The target is a DUF1488 family protein from Bradyrhizobium.

Target sequence: MTLSSIGDIEFVGEVEWDGKAIVIRAVTPSGHVSCRIPRETIHAIPIYSDALEREIRLERRLILERLAPALCAKISTSGAGELVNLWPWEISRARTGRREPITR

Starting nanobody (VHH), numbered sequentially along the chain: QLQLVETGGGLVKPGGSLRLSCVVSGFTSSNSYTAWVRQAPGKELEWVSDIDQRGGNIYYADSVKGRFTISTDNAKNTLYLQMSSLKPEDTAVYYCARLDFDNDVTRVYWGQGTQVTVSS

Structure prediction before any mutation:
């Protein structure tokens, strides 16, 4: 079953695990984008913080569904034919340094 | 008010070594993720390494595997990155980054970064 679209972005084809990342293709108004959700990003999700590779593989669609809003936001700024990786620091909504002093 | 402070950067010749430290202080949540992340001039942030808190598994980016070693000293709340066989392409600002999830709030904390310059 193909995942549904979010905005102008539609995920197509199989959701695969390649040993290092969940891999999926997306169709956007500007063309096709290859997407990756690396292990480090999956482990940044609290309920998956200690997930084994086989658990990630089994739940790869659910993990994609959880991260799809963040992934689609990143895809929206990508050009056609690009590889999009969704990094751990990109799944947070609360980059609180903008409301409090930033220590960088 | 969680704080992260990186130290240990500097100028080294190719083939040299450095050890980076990230000292963590302040509140900690039970749900967290901490990693070494770097940014070379004009480049995007690049994940370098992390360590799994429960399983003890250690992970590295392919570009640093075999040359970098991550470790922790829990008594000092410190994360280390031992860098060996440094190359010019390792030149970057190195950050430790932490994601804390507490009561449905996700927060990203960054240290100030420490500069590593690998040059002849």
């Amino acid at each position: 079953m193909t995942l549904s679209s979010i905005g102008d972005i539609e995920f197509v084809g199989e959701v695969e695990w390649d040993g290092k990342a969940i891999v999926i293709r997306a169709v956007t108004p500007s063309g096709h984008v290859s997407c990756r959700i690396p292990r480090e990003t999956i482990h940044a999700i609290p309920i998956y913080s200690d997930a084994l590779e086989r658990e990630i593989r089994l739940e790869r669609r659910l993990i994609l569904e959880r991260l799809a809003p963040a992934l689609c936001a990143k895809i929206s700024t990508s050009g056609a034919g690009e590889l999009v990786n969704l990094w751990p620091w990109e799944i947070s909504r609360a980059r609180t340094g903008r409301r409090e002093p930033i220590t960088r | 008010q969680l704080q992260l402070v990186e130290t240990g950067g500097g100028l080294v010749k190719p083939g040299g070594s450095l050890r980076l430290s990230c000292v963590v202080s302040g509140f900690t949540s039970s749900n967290s993720y901490t990693a070494w992340v770097r940014q070379a001039p004009g480049k995007e942030l690049e994940w370098v390494s992390d360590i799994d808190q429960r399983g003890g598994n250690i992970y590295y980016a392919d570009s640093v595997k075999g040359r970098f070693t991550i470790s922790t000293d829990n008594a000092k709340n410190t994360l280390y990155l031992q860098m060996s066989s440094l190359k010019p392409e390792d030149t970057a600002v190195y950050y430790c980054a932490r994601l804390d999830f507490d009561n449905d709030v996700t927060r990203v904390y960054w240290g100030q970064g420490t500069q590593v310059t690998v040059s002849s």

All structures and binding outcomes described here are computed predictions, and none has been measured.

## Round 1: F101->L

Swapping F101->L in CDR3 weakens predicted binding. The phenylalanine rests against target A44 and P46, whereas the leucine meets target L62, E65 and R66 in a different binding pose. The ring may help hold the loop at its original site. The starting design remains the baseline.

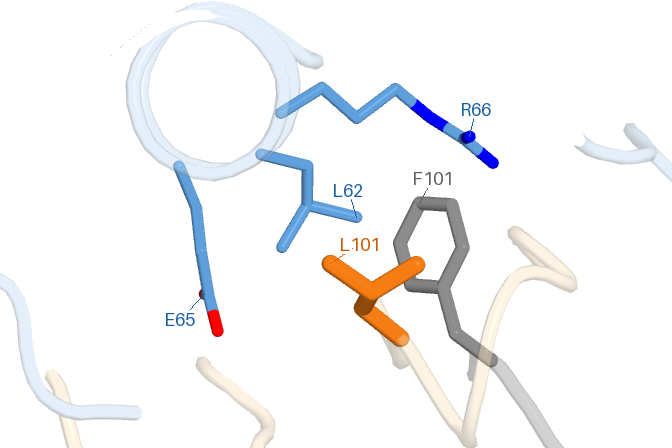
F101->L with target L62, E65 and R66, the old binder overlaid on the new pose (old side chain gray, new side chain orange, target residues blue). Throughout, dashed lines are the polar contacts of just the one model drawn; some don't hold up in repeat predictions, and the text doesn't count them.

## Round 2: R107->E

With R107->E in CDR3, computed binding goes up. The arginine only grazes target S92 and E100, while the glutamate forms salt bridges with target R93 and R95 and lies along R95. An acid plausibly suits this arginine-rich loop better than another positive charge. The pose shifts, and binder Y33 and L99 leave target P88 for contacts on the target's E40 to A44 stretch. This variant becomes the baseline.

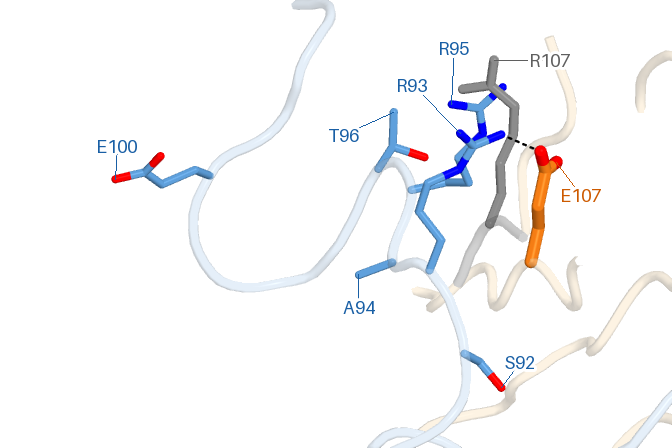
R107->E with target S92, R93, A94, R95, T96 and E100.

## Round 3: G55->S

The CDR2 swap G55->S outperforms the baseline in silico. Neither residue touches the target consistently, so the effect may be indirect, perhaps through a less flexible loop. Binder R54 gains contact with target S49, and binder Y33 trades its hydrogen bond to the target E40 backbone for bonds to target H43 and the S49 backbone. The swap is kept.

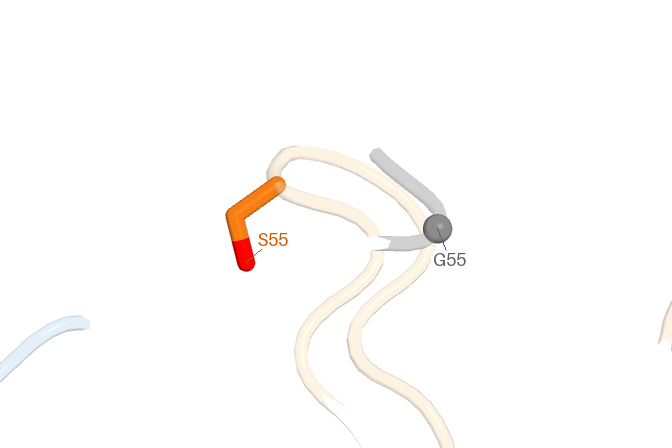
G55->S, with the old binder overlaid on the new pose and no target residue near enough to draw.

## Round 4: N103->G

N103->G in CDR3 leaves predicted binding about the same. Both residues merely brush target P46, so the amide appears to add little, and binder L99 loses contact with target A44 at no evident cost. The baseline is retained.

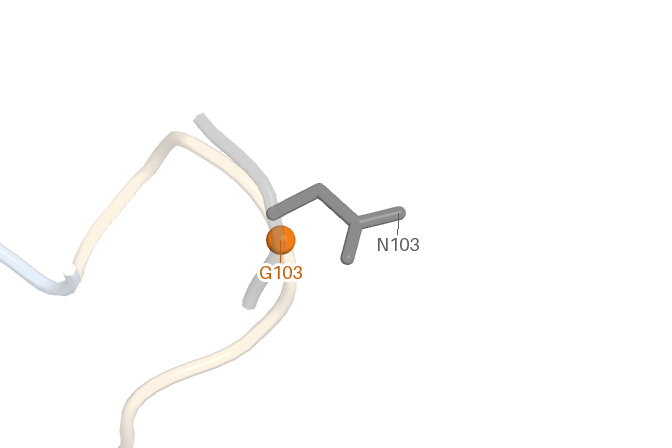
N103->G, with no target residue within drawing range.

## Round 5: S32->G

After S32->G in CDR1, computed binding holds level. Neither residue has a stable target contact. Binder Y33 moves its hydrogen bonding back to the target E40 backbone and gains contact with target A44, while binder R54 loses its bond to the target S49 backbone. The two arrangements seem comparable, and the swap is not adopted.

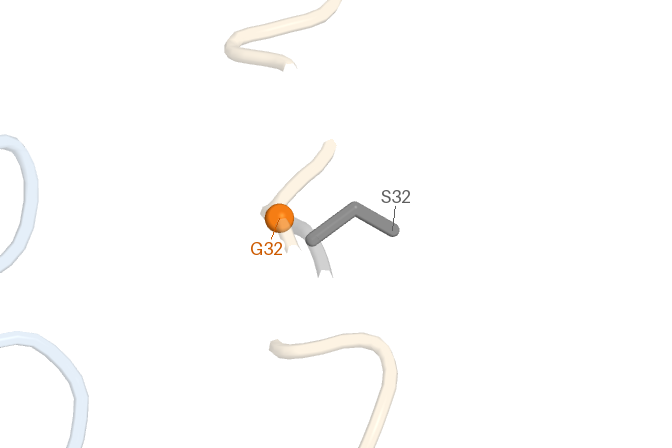
S32->G, with no target residue close enough to show.

## Round 6: I58->T

The CDR2 swap I58->T makes little difference to predicted binding. Neither side chain engages the target steadily, and the other contacts are undisturbed. The baseline keeps isoleucine.

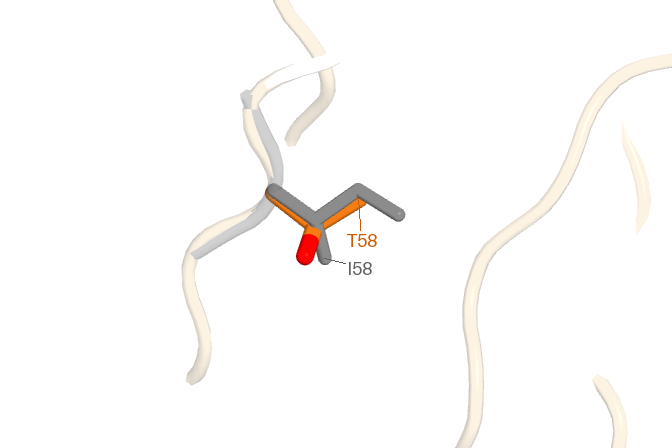
I58->T, with no target residue near enough to draw.

## Round 7: D52->T, L99->F, D104->V

Together, D52->T in CDR2 and L99->F and D104->V in CDR3 roughly match the baseline in silico. Binder position 52 goes from skimming target S49 to hydrogen bonding with target D50, which binder S55 now also reaches. Binder position 99 exchanges target A44 for P88, W89 and S92, and position 104 stays at the edge of target P46. The new contacts bring no net gain, although opposing effects could be hidden. None of the swaps is kept.

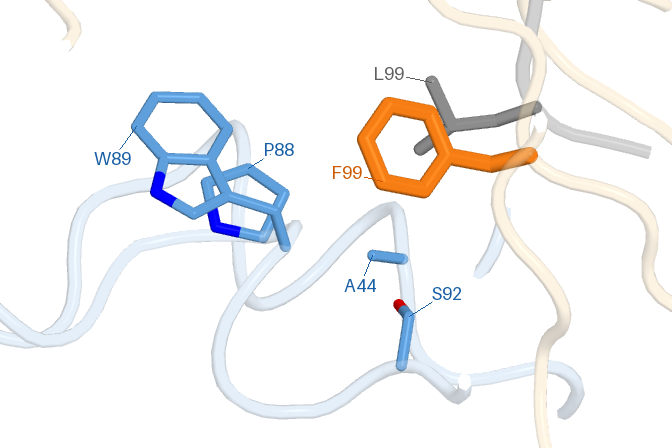
L99->F with target A44, P88, W89 and S92.

## Round 8: R54->Q, Y59->E, V105->E

Combining R54->Q and Y59->E in CDR2 with V105->E in CDR3 sends computed binding sharply down. Binder Q54 lacks the arginine's hydrogen bonds to target S49. Binder E59 replaces the tyrosine's packing against target R39 and H43 with salt bridges to target K20 and R39, and the formerly peripheral binder position 105 pairs with target R95.

Meanwhile, binder D50 loses its salt bridge to target R39 and sits near the like-charged target E40. The new ion pairs apparently cannot repay these losses, though no single swap can be blamed. The baseline stands.

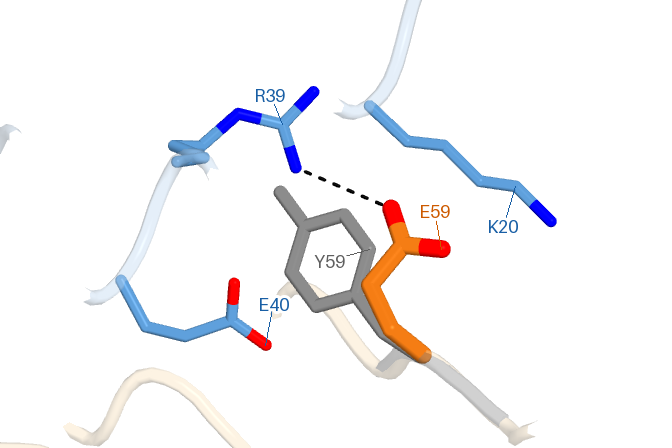
Y59->E with target K20, R39 and E40, the old binder overlaid on the new pose.

## Round 9: S32->G, E107->D, V108->P

With S32->G in CDR1 and E107->D and V108->P in CDR3, predicted binding is far weaker. The variant cannot be placed reliably on the target, so its contacts are unknown. In the baseline, binder E107 pairs with target R93 and R95, and binder V108 makes backbone hydrogen bonds with the same residues. Proline has no backbone NH, which makes it a plausible cause. The swaps are dropped.

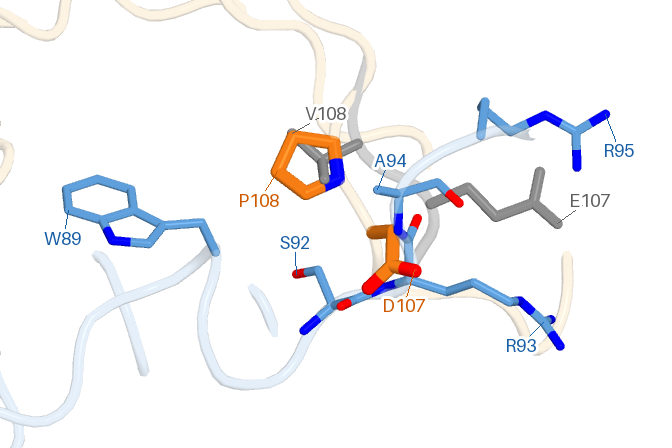
E107->D and V108->P overlaid on the earlier design's pose, with target W89, S92, R93, A94 and R95.

## Round 10: Y59->Q, F101->W, T106->N

The variant carrying Y59->Q in CDR2 and F101->W and T106->N in CDR3 underperforms badly in silico, and no dependable binding geometry emerges. All three positions meet the target in the baseline: Y59 at target R39 and H43, F101 at target A44 and S49, and T106 at target S92 and the backbones of A44 and R93. Losing one ring, enlarging another or disturbing the threonine's hydrogen bonds could each contribute. The baseline is unchanged.

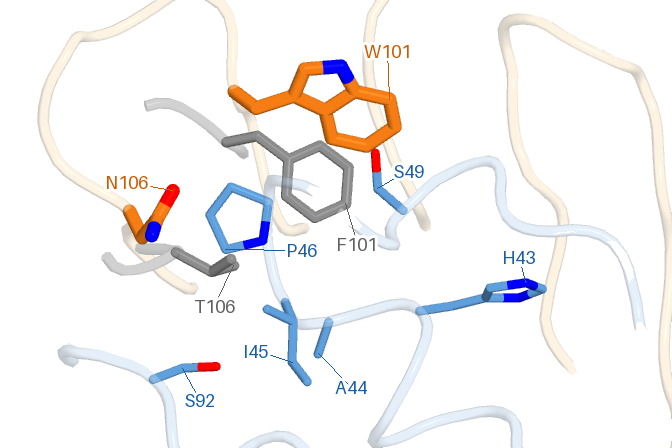
T106->N and F101->W overlaid on the earlier design's pose, with target H43, A44, I45, P46, S49 and S92.

## Round 11: I58->T, E107->D, V108->P

When I58->T in CDR2 accompanies E107->D and V108->P in CDR3, computed binding falls steeply. Binder position 58 still has no steady contact. In a shifted pose, binder D107 hydrogen bonds to target S92 in place of the arginine salt bridges, and binder P108 leans on target W89 without valine's backbone bonds to target R93 and R95. Since I58->T alone is neutral, the CDR3 pair is the likely cause. Nothing is carried forward.

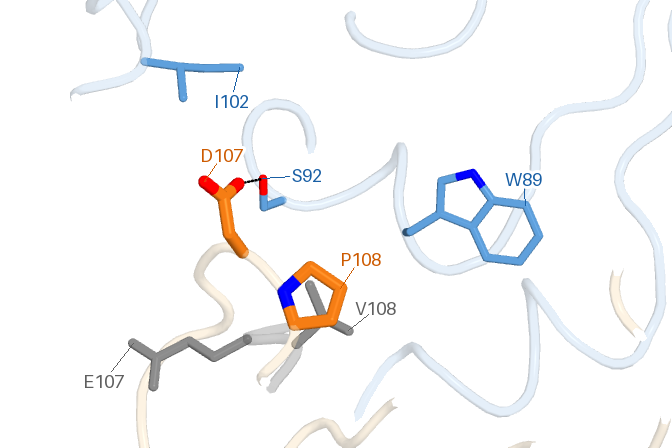
E107->D and V108->P with target W89, S92 and I102, the old binder overlaid on the new pose.

## Round 12: R54->H, Y59->F, D102->S

R54->H and Y59->F in CDR2, with D102->S in CDR3, make predicted binding much weaker. Binder H54 gives up the arginine's packing and hydrogen bonds at target S49. Binder F59 preserves the ring contact with target R39 and H43, and position 102 has no regular partner before or after. The contacts point toward the lost arginine, but the missing tyrosine hydroxyl or a change in CDR3 shape may also matter. The baseline stays.

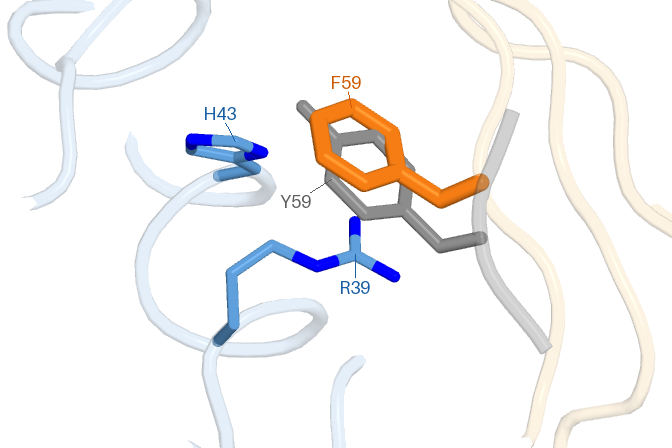
Y59->F with target R39 and H43.

## Round 13: S32->G, D52->S, N103->G

With one swap in each CDR, S32->G, D52->S and N103->G, predicted binding is stronger. Binder D52 only skims target S49, whereas S52 hydrogen bonds to target D50, joined by binder S55. Binder positions 32 and 103 still make little or no contact. Binder Y33 turns to the target E40 backbone and A44, and binder R54 loses a hydrogen bond to target S49.

Both glycine swaps are neutral alone, suggesting a benefit from replacing an acid with a hydroxyl near target D50. However, serine is not tested alone, and threonine makes the same bond in round 7 without a net gain, so the accompanying swaps may matter. All three enter the baseline.

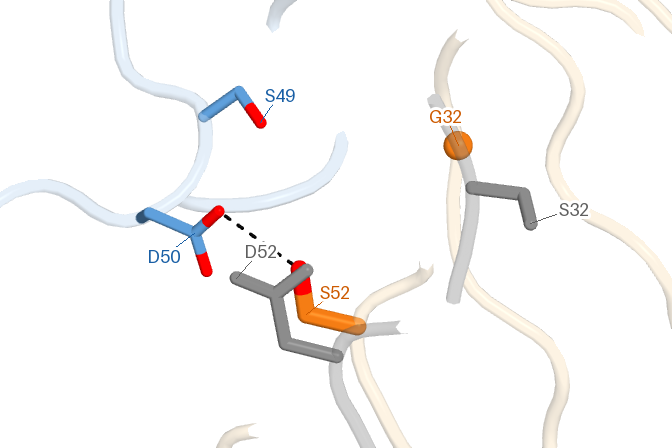
D52->S and S32->G with target S49 and D50.

## Round 14: V108->P

On its own, V108->P in CDR3 lowers computed binding. Valine sits against target S92 and A94 and pairs its backbone with target R93 and R95, while proline only brushes target W89 and S92. As the pose shifts, binder T106 loses its backbone bond to target R93 and binder E107 its salt bridge to target R95. Proline thus seems to loosen the whole paired segment. Valine is retained.

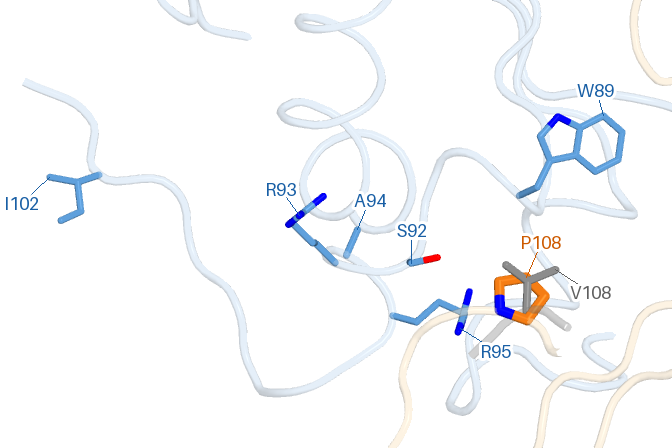
V108->P with target W89, S92, R93, A94, R95 and I102.

## Round 15: Y109->D

The CDR3 swap Y109->D performs on a par with the baseline in silico. Both side chains lie against target R95, and aspartate adds a salt bridge to it. That bridge may simply offset the loss of the ring or the cost of desolvating the charges. The swap is set aside.

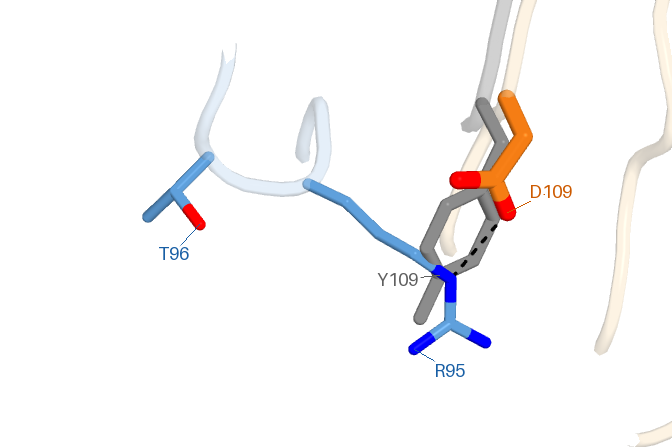
Y109->D with target R95 and T96.

## Round 16: E107->D

Shortening a CDR3 acid by E107->D leaves computed binding essentially unchanged. Contact with target R95 persists, the salt bridge moves from target R95 to R93, and binder L99 loses touch with target P88. Either acid appears to serve, which further implicates proline in rounds 9 and 11. The baseline keeps glutamate.

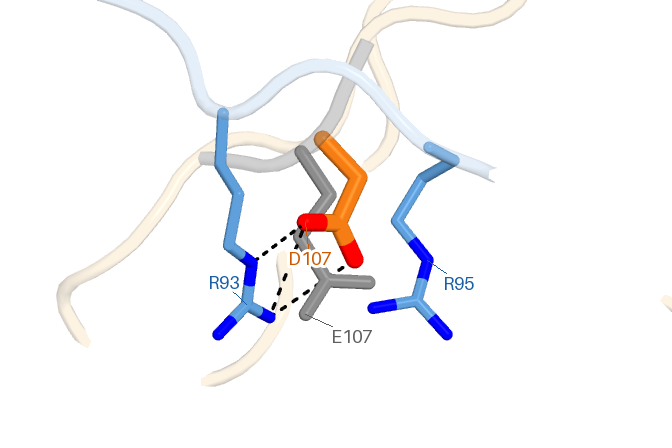
E107->D with target R93 and R95.

## Round 17: G103->I

With G103->I in CDR3, predicted binding stays about level. Like glycine and the earlier asparagine, isoleucine has only a glancing contact with target P46, so its extra hydrophobic surface probably goes unused. The baseline is retained.

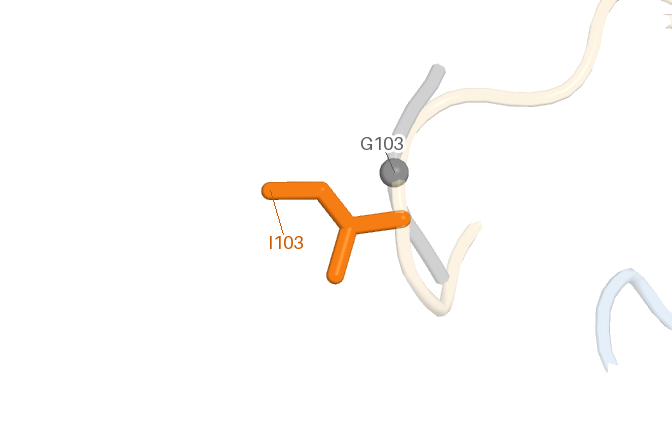
G103->I, with no target residue within drawing range.

## Round 18: I58->T, G103->P, V108->Y

The combination of I58->T in CDR2 with G103->P and V108->Y in CDR3 underperforms in silico. Binder Y108 preserves the backbone bonds to target R93 and R95 and the contact with S92, but exchanges target A94 for P88 and W89. Neither T58 nor P103 of the binder holds a steady contact. Binder L99 loses target P88, and binder Y33 moves from target E40 and A44 to hydrogen bonds with target H43 and the D50 backbone. Crowding by tyrosine or loop strain from proline could be responsible. The swaps are not kept.

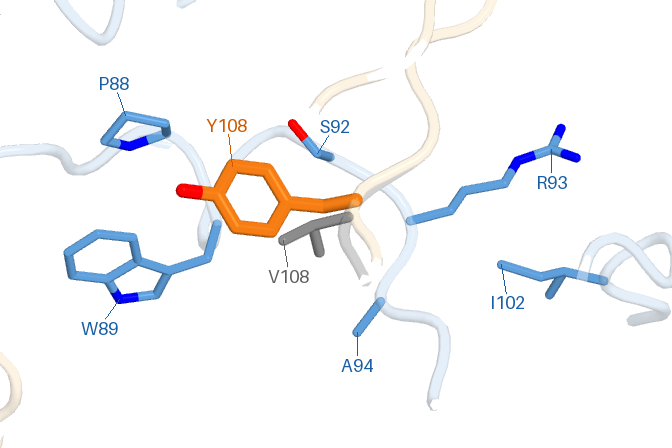
V108->Y with target P88, W89, S92, R93, A94 and I102.

## Round 19: Y59->Q

The single CDR2 swap Y59->Q leaves predicted binding far weaker. Tyrosine lies across target R39 and H43, whereas glutamine scarcely reaches R39. Binder D50 also loses its salt bridge to target R39, and binder Y33 moves away from target E40 and A44. The ring probably supplies packing surface and helps position the arginine for that bridge. The baseline stands.

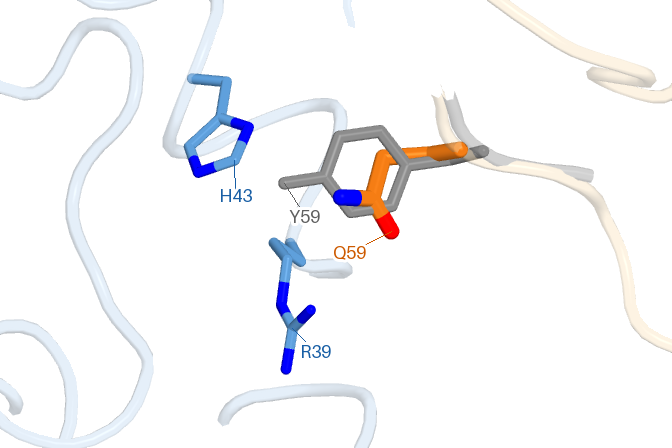
Y59->Q with target R39 and H43.

## The final design and what the target favors

The best design is the round 13 variant, which carries S32->G, D52->S, G55->S, N103->G and R107->E. Its predicted binding is far stronger than that of the starting design, and its interface is modelled with confidence.

Final sequence: QLQLVETGGGLVKPGGSLRLSCVVSGFTSSNGYTAWVRQAPGKELEWVSDISQRSGNIYYADSVKGRFTISTDNAKNTLYLQMSSLKPEDTAVYYCARLDFDGDVTEVYWGQGTQVTVSS

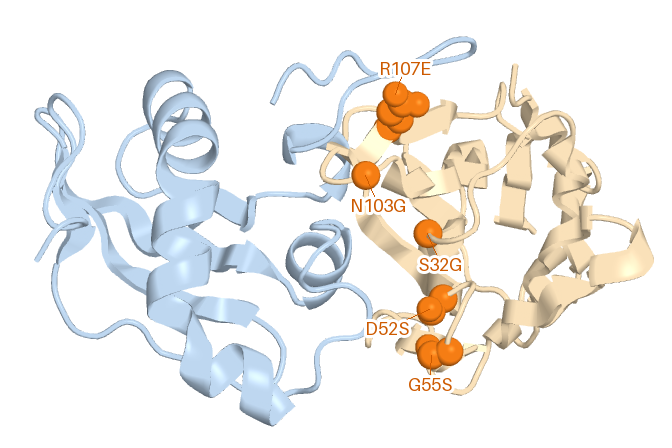
The final complex, with the target pale blue, the binder pale orange and side chains that differ from the start as orange spheres.

The predictions favor a CDR3 that runs alongside target S92 to R95, held by backbone hydrogen bonds from binder T106 and V108. Position 107 prefers an acid of either length to arginine, and position 108 is well served by a compact hydrophobic residue with a free backbone NH. Binder F101, which covers target A44, P46 and S49, fares better than leucine.

At the target's R39 to A44 helix, the predictions favor tyrosine at binder position 59, alongside binder Y33 and a salt bridge from binder D50 to target R39. Small hydroxyl side chains at binder positions 52 and 55 suit target D50. Binder R54 seems worth keeping, although it is replaced only in combinations and is not among the final design's main contacts. In the framework, binder V37, L45 and W110 surround target W89 and binder D62 pairs with target K20, but no swap tests these contacts.

The predictions argue against proline at binder position 108, a positive charge at 107 and loss of the ring at 59 or 101. They show little to gain from the single swaps tried at 32, 58 and 103, or from an extra salt bridge at 109.